Changing a minibinder against a Corallococcus PqqD family protein

The target is a PqqD family protein from Corallococcus: MNRIPTPSCFRQESPGAAPSEGDVLNLPRATSGVIVQQQDEAFFLLDTEGGEVFRVNETAARIFELCQGDTSLEGAVATLALRLGAAGQEEAIRADVQRTVTQFQELGLCEPSRPV

The starting binder is: NKLEEFEKRAEEIVDLFLNGKISLKELQSKLLKLYDEFQPIRPLPPPEFSKPSKEELEEVKKQNEIYKKVPRDPKIKEEFRKYLKEFFQ

All structures and outcomes here are model-based predictions, untested by experiment.

Do the binder changes P47H and S50W damage the interface with the target?

Prediction: Yes, binding likely suffers greatly, and the starting design remains the incumbent. Loop residue P47 nestles against target T59, A60, I63, D96 and T100, while binder S50 hydrogen-bonds to target R55. The new design cannot be placed reliably; bulkier side chains may not fit this closely held loop.

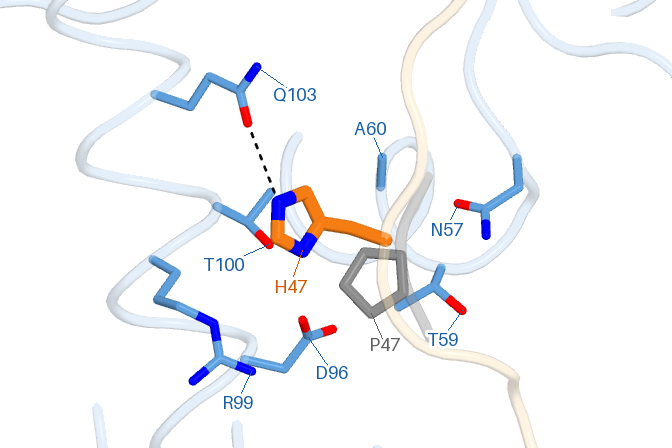
P47H near target T59, A60, D96 and T100, with the old side chain gray, the new one orange and target residues blue. These views use one predicted model apiece and draw its polar contacts as dashes; a bond that most other predictions lack is treated as absent in the text.

Does the design with P43V and V70R bind more tightly than the incumbent?

Prediction: No; binding is expected to be weaker. Loop residue P43 only grazes target L84, and V70 in binder helix 3 rests on target C9. No dependable pose emerges, perhaps because the loop loses proline's stiffness or arginine suits a nonpolar contact poorly.

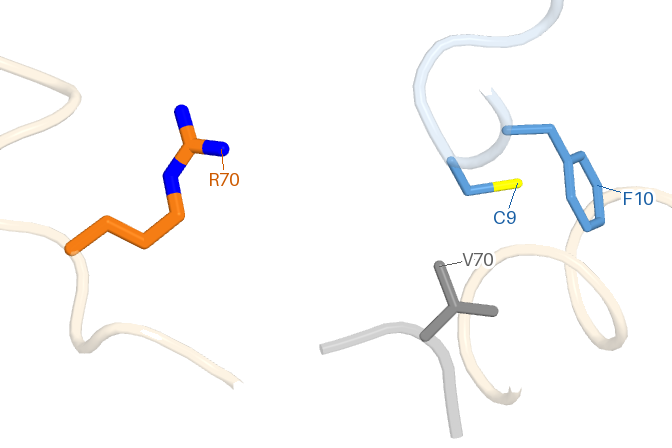
V70R overlaid on the earlier pose, beside target C9 and F10.

How do D36I, L57E and V60Y rate for affinity: positive, negative or null?

Prediction: Strongly negative, most likely. The backbone of binder D36 bonds to target R83. In helix 3, L57 touches target V53, and V60 fits against target Q37, F44, L46 and V53. The new placement is uncertain, but adding charge and bulk plausibly disrupts this largely hydrophobic patch.

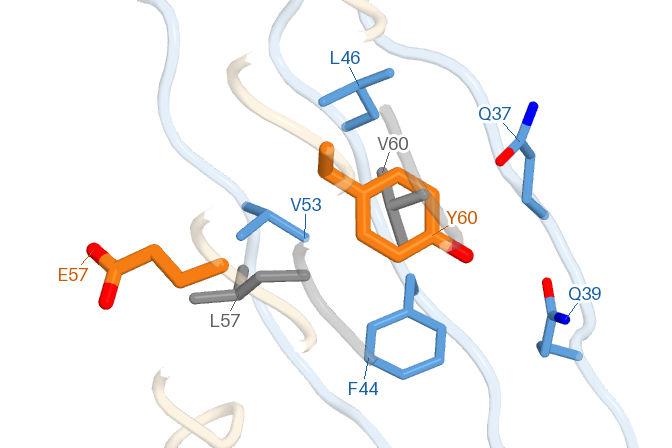
V60Y and L57E with target Q37, Q39, F44, L46 and V53.

Can you tell me whether L24N, D36E and F49I damage the interface?

Prediction: No, they likely benefit binding, and this design becomes the incumbent. In helix 2, N24 newly brushes target I35, and the longer E36 reaches target R62, a suitable partner for an acid. Loop residue I49 keeps phenylalanine's contacts with target V56, Q103 and F104, but not T100 or L107. The pose also shifts, bringing binder K25 and Q28 onto target I35, so no single change can take the credit.

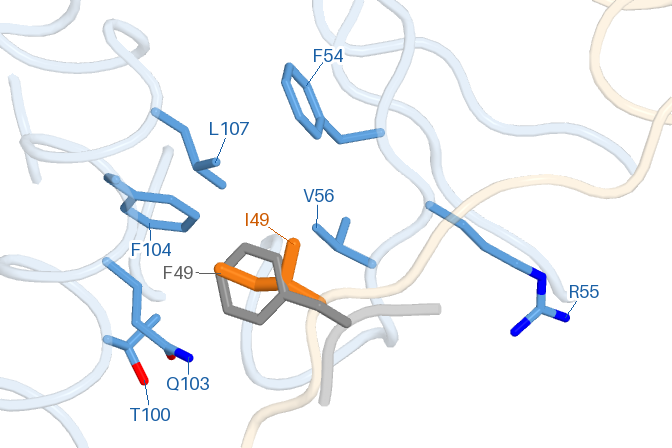
F49I among target V56, T100, Q103, F104 and L107.

With E56K and L57G, does the binder hold the target more tightly than the incumbent does?

Prediction: No; modelled binding is far weaker, with no trustworthy pose. In helix 3, E56 lies against target F44 and forms a salt bridge with target R55, while L57 covers target V53. Lysine probably repels that arginine, and glycine removes a hydrophobic side chain and may loosen the helix.

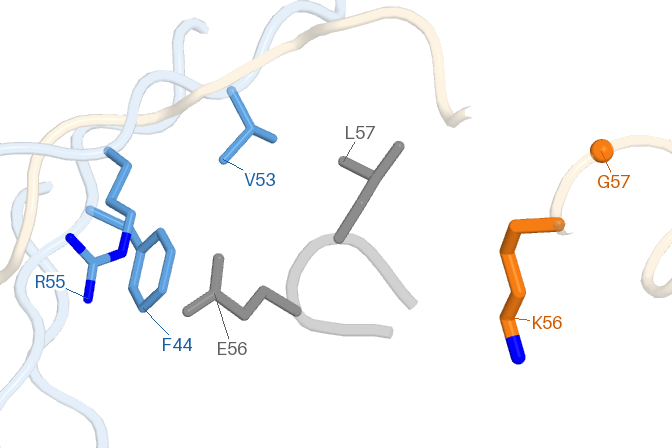
E56K and L57G overlaid on the earlier pose, with target F44, V53 and R55.

Are Y35Q and I76L positive, negative or null for affinity?

Prediction: Null, most likely, so the incumbent stays. In helix 2, Y35 skims target Q38, F43 and E58, and glutamine still skims the first two. Position 76 in helix 4 makes no lasting target contact either way. New hydrogen bonds elsewhere, to target E65 and R62, bring no clear advantage.

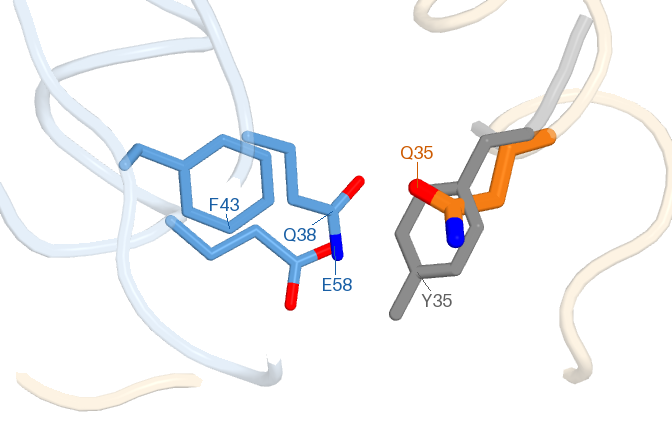
Y35Q beside target Q38, F43 and E58.

Would R42L and P46A harm the interface?

Prediction: Yes, binding likely suffers badly. In the binder's loop, R42 forms a salt bridge with target E58, and the P46 backbone bonds to target N57. The design finds no reliable placement. Leucine cannot pair with an acid, and alanine may leave the loop too flexible.

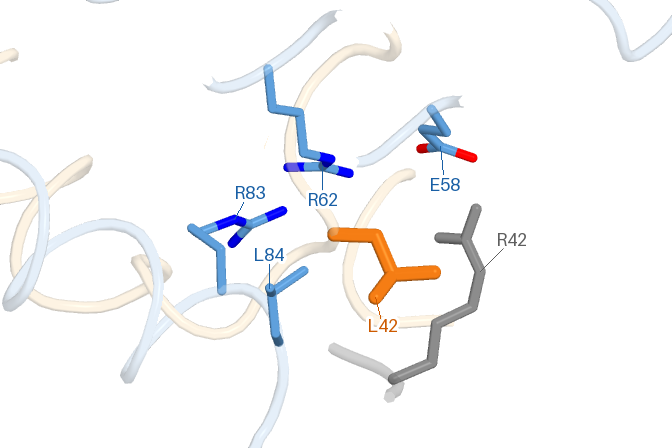
R42L overlaid on the earlier pose, with target E58, R62, R83 and L84.

Does the design carrying L31K and K75E bind more tightly than the incumbent?

Prediction: Yes, tighter binding is expected, and both changes are kept. Neither position, in helices 2 and 4 respectively, steadily touches the target before or after. Binder S29 gains a hydrogen bond to target E65, and binder L44 meets target R62. The benefit may be indirect; contacts at the changed positions do not explain it.

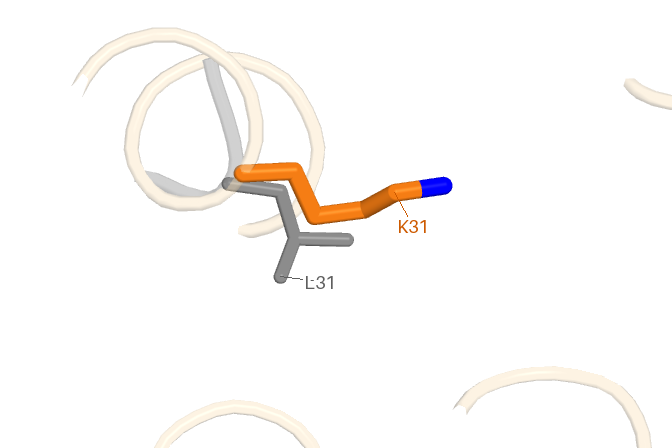
L31K, with no target residue near enough to draw.

How would you rate K25E, E37S and Y67H for affinity?

Prediction: Very negative, most likely. In helix 2, K25 leans on target I35 and E37 grazes target R83; in helix 3, Y67 brushes target Q37. All three contacts vanish as the binder shifts, bringing its A10 and V14 onto target L82. The altered charges may favor this different placement.

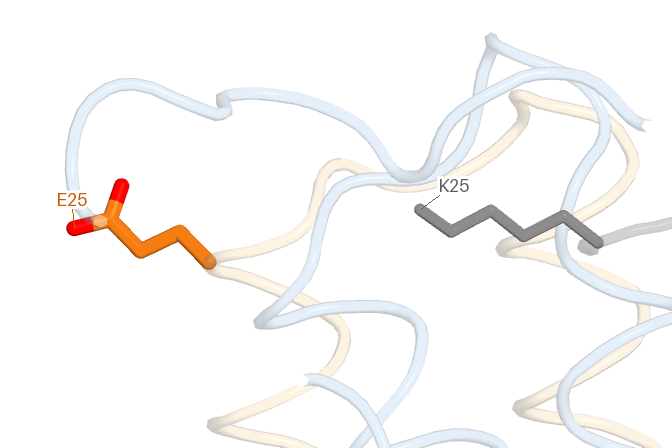
K25E, with the old binder overlaid on the new pose and no target residue near enough to draw.

Do K8E, R42V and Q63Y damage the interface?

Prediction: Yes, binding likely suffers a great deal. Position 8 in helix 1 stays clear of the target, and Y63 in helix 3 meets target Q39 more fully than glutamine does. Valine at loop position 42 merely grazes target R83 and L84, and the lost salt bridge to target E58 is the likeliest cause.

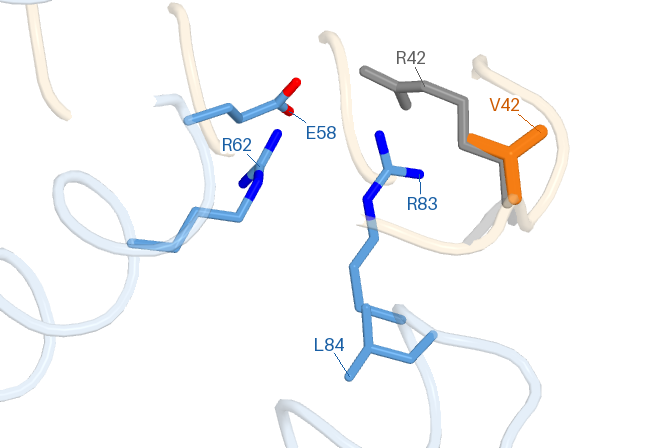
R42V with target E58, R62, R83 and L84.

Is binding tighter than the incumbent's with L32A, K61R and Y67R?

Prediction: No; computed binding is much weaker. L32 in helix 2 sits against target F43 and E65, and alanine loses both. In helix 3, position 61 still skims target G51, while position 67 moves from target Q37 to I35. The whole pose shifts, suggesting that leucine helps anchor helix 2.

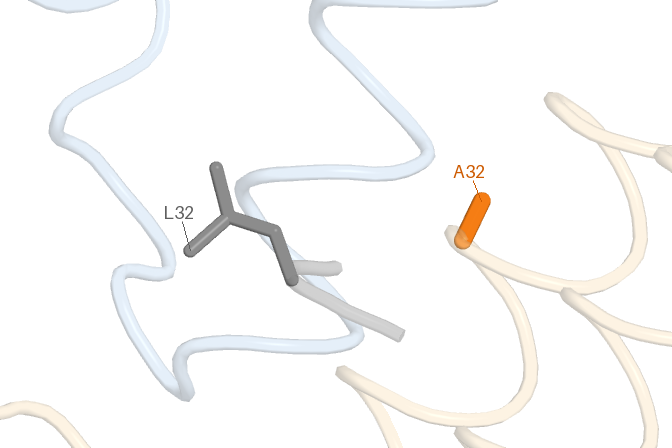
L32A, with the old binder overlaid on the new pose and no target residue within drawing range.

Would you rate L32Y and P47S as positive, negative or null for affinity?

Prediction: Negative, most likely. Binder Y32 retains leucine's contacts, adds target V36 and A61, and bonds to the backbone of target R62. Loop residue S47 gains hydrogen bonds to target D96 and T100 but loses proline's packing against target I63 and D96. The added bonds may not repay the loss of a rigid, nonpolar ring, though tyrosine could also be responsible.

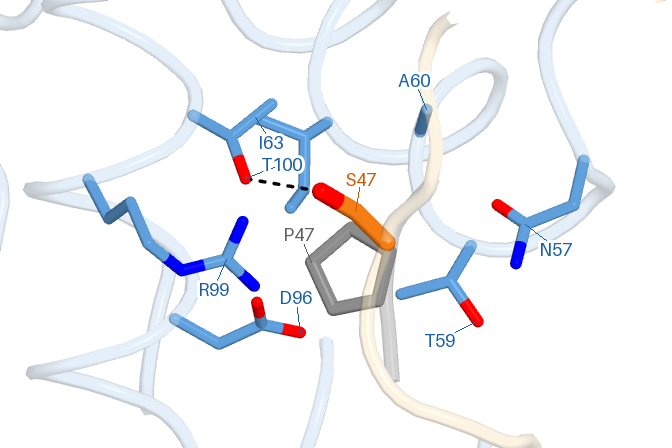
P47S among target T59, A60, I63, D96 and T100.

Can you tell me whether R42V and P43L hurt the interface?

Prediction: Yes, binding likely suffers severely. Loop position 43 only brushes target L84 either way, while V42 again gives up the salt bridge to target E58. Every design replacing binder R42 fares poorly, which points to that charge pair, although R42 never changes alone.

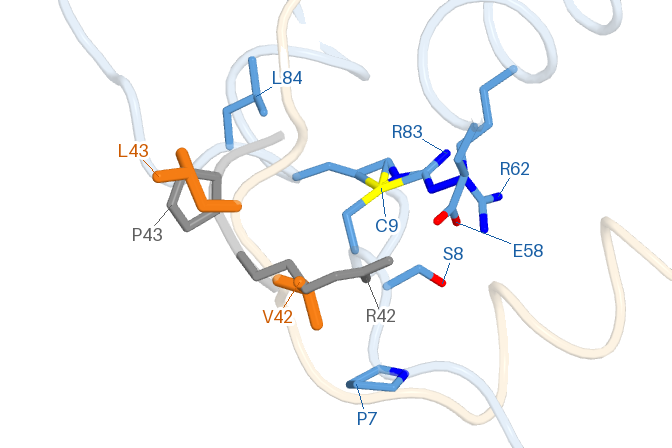
R42V and P43L near target E58, R62, R83 and L84.

Made on the present incumbent, do Y35Q and I76L tighten binding?

Prediction: Yes, binding is modelled as tighter, and this design takes over. Q35 touches target Q38 more lightly than tyrosine does, and binder L76 still lacks steady contact. Binder K31 now hydrogen-bonds to target Q38, and binder Q39 to target R62. This pair looks neutral before L31K and K75E are present, so glutamine may be making room for the lysine.

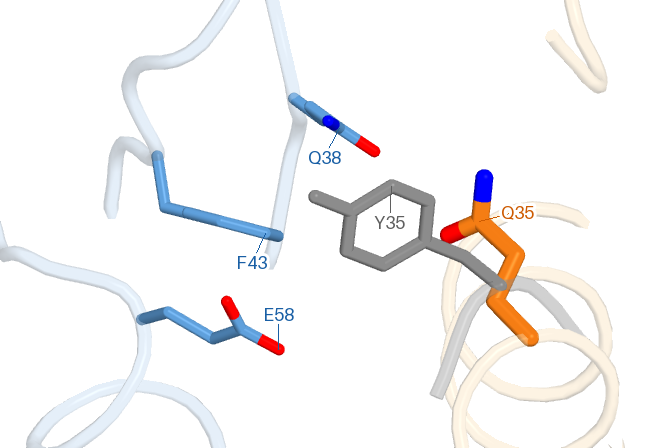
Y35Q with target Q38, F43 and E58.

Are K25L and E48L positive, negative or null for affinity?

Prediction: Null, most likely, and neither is kept. In helix 2, L25 stays on target I35 and trades a hydrogen bond to the target S32 backbone for contact with target G33. Loop position 48 bonds to target N57 through its backbone, which probably explains why leucine serves as well as glutamate.

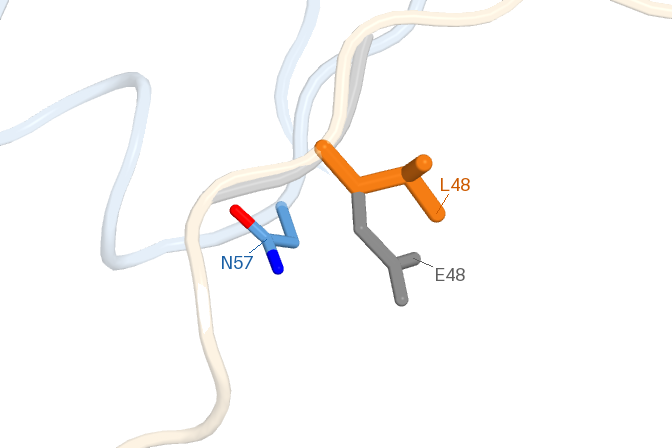
E48L beside target N57.

Would E56R and Y67R damage the interface?

Prediction: Yes, binding likely suffers heavily. In helix 3, E56 pairs with target R55, and Y67 rests on target Q37. No dependable pose results. As with E56K, a positive charge facing the target's arginine is a plausible cause.

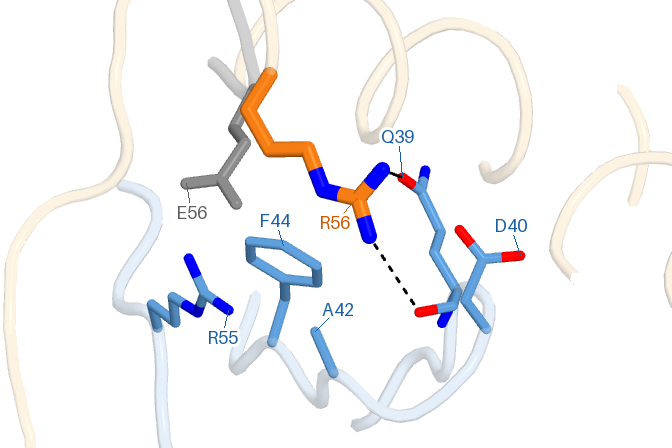
E56R near target Q39, F44 and R55.

Does the design with V60Y and Q63H bind more tightly than the incumbent?

Prediction: No; binding is expected to be far weaker. In helix 3, Y60 keeps target Q39 and L46 and adds packing on target Q37 and V53, but loses valine's contact with target F44 and backbone bond to target Q37. Binder H63 settles closer to target Q39. Both designs containing V60Y fare badly, suggesting that the ring is too large here.

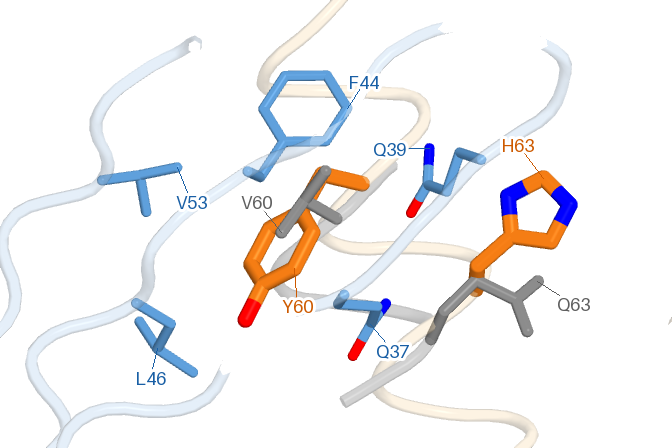
V60Y and Q63H with target Q37, Q39, F44, L46 and V53.

The best design overall, predicted to bind far better than the start, carries L24N, L31K, Y35Q, D36E, F49I, K75E and I76L: NKLEEFEKRAEEIVDLFLNGKISNKELQSKKLKLQEEFQPIRPLPPPEISKPSKEELEEVKKQNEIYKKVPRDPELKEEFRKYLKEFFQ

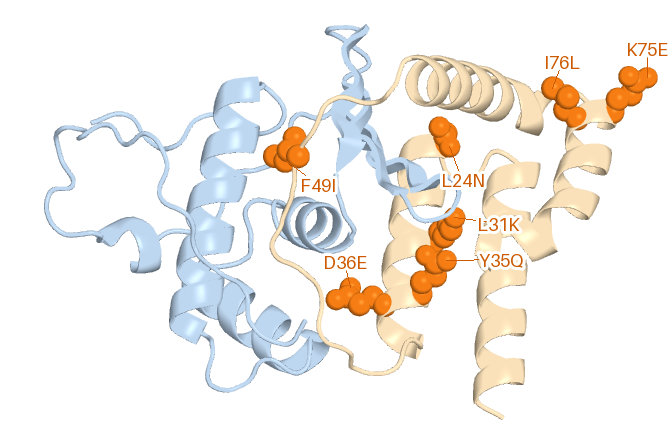
The final complex, with the target pale blue, the binder pale orange and side chains differing from the start as orange spheres.

What does this target want from a binder?

The predictions favor a closely fitted loop flanked by two helices. The loop does best with arginine at 42 facing target E58, proline at 47 against target T59, I63 and T100, and a hydrophobic residue at 49 against target V56 and F104. Binder positions 48 and 50 supply backbone bonds to target N57 and R55.

Helix 3 favors an acid at 56 for target R55, leucine at 57 and a compact valine at 60 for the patch around target F44, L46 and V53. Helix 2 favors leucine at 32 on target F43, with polar S29, K31 and E36 reaching target E65, Q38 and R62 respectively.

Because the changes come in groups, these preferences are inferences. They argue against removing binder R42 or P47, placing a positive charge at 56, shrinking 32 or 57, and putting a bulky ring at 60.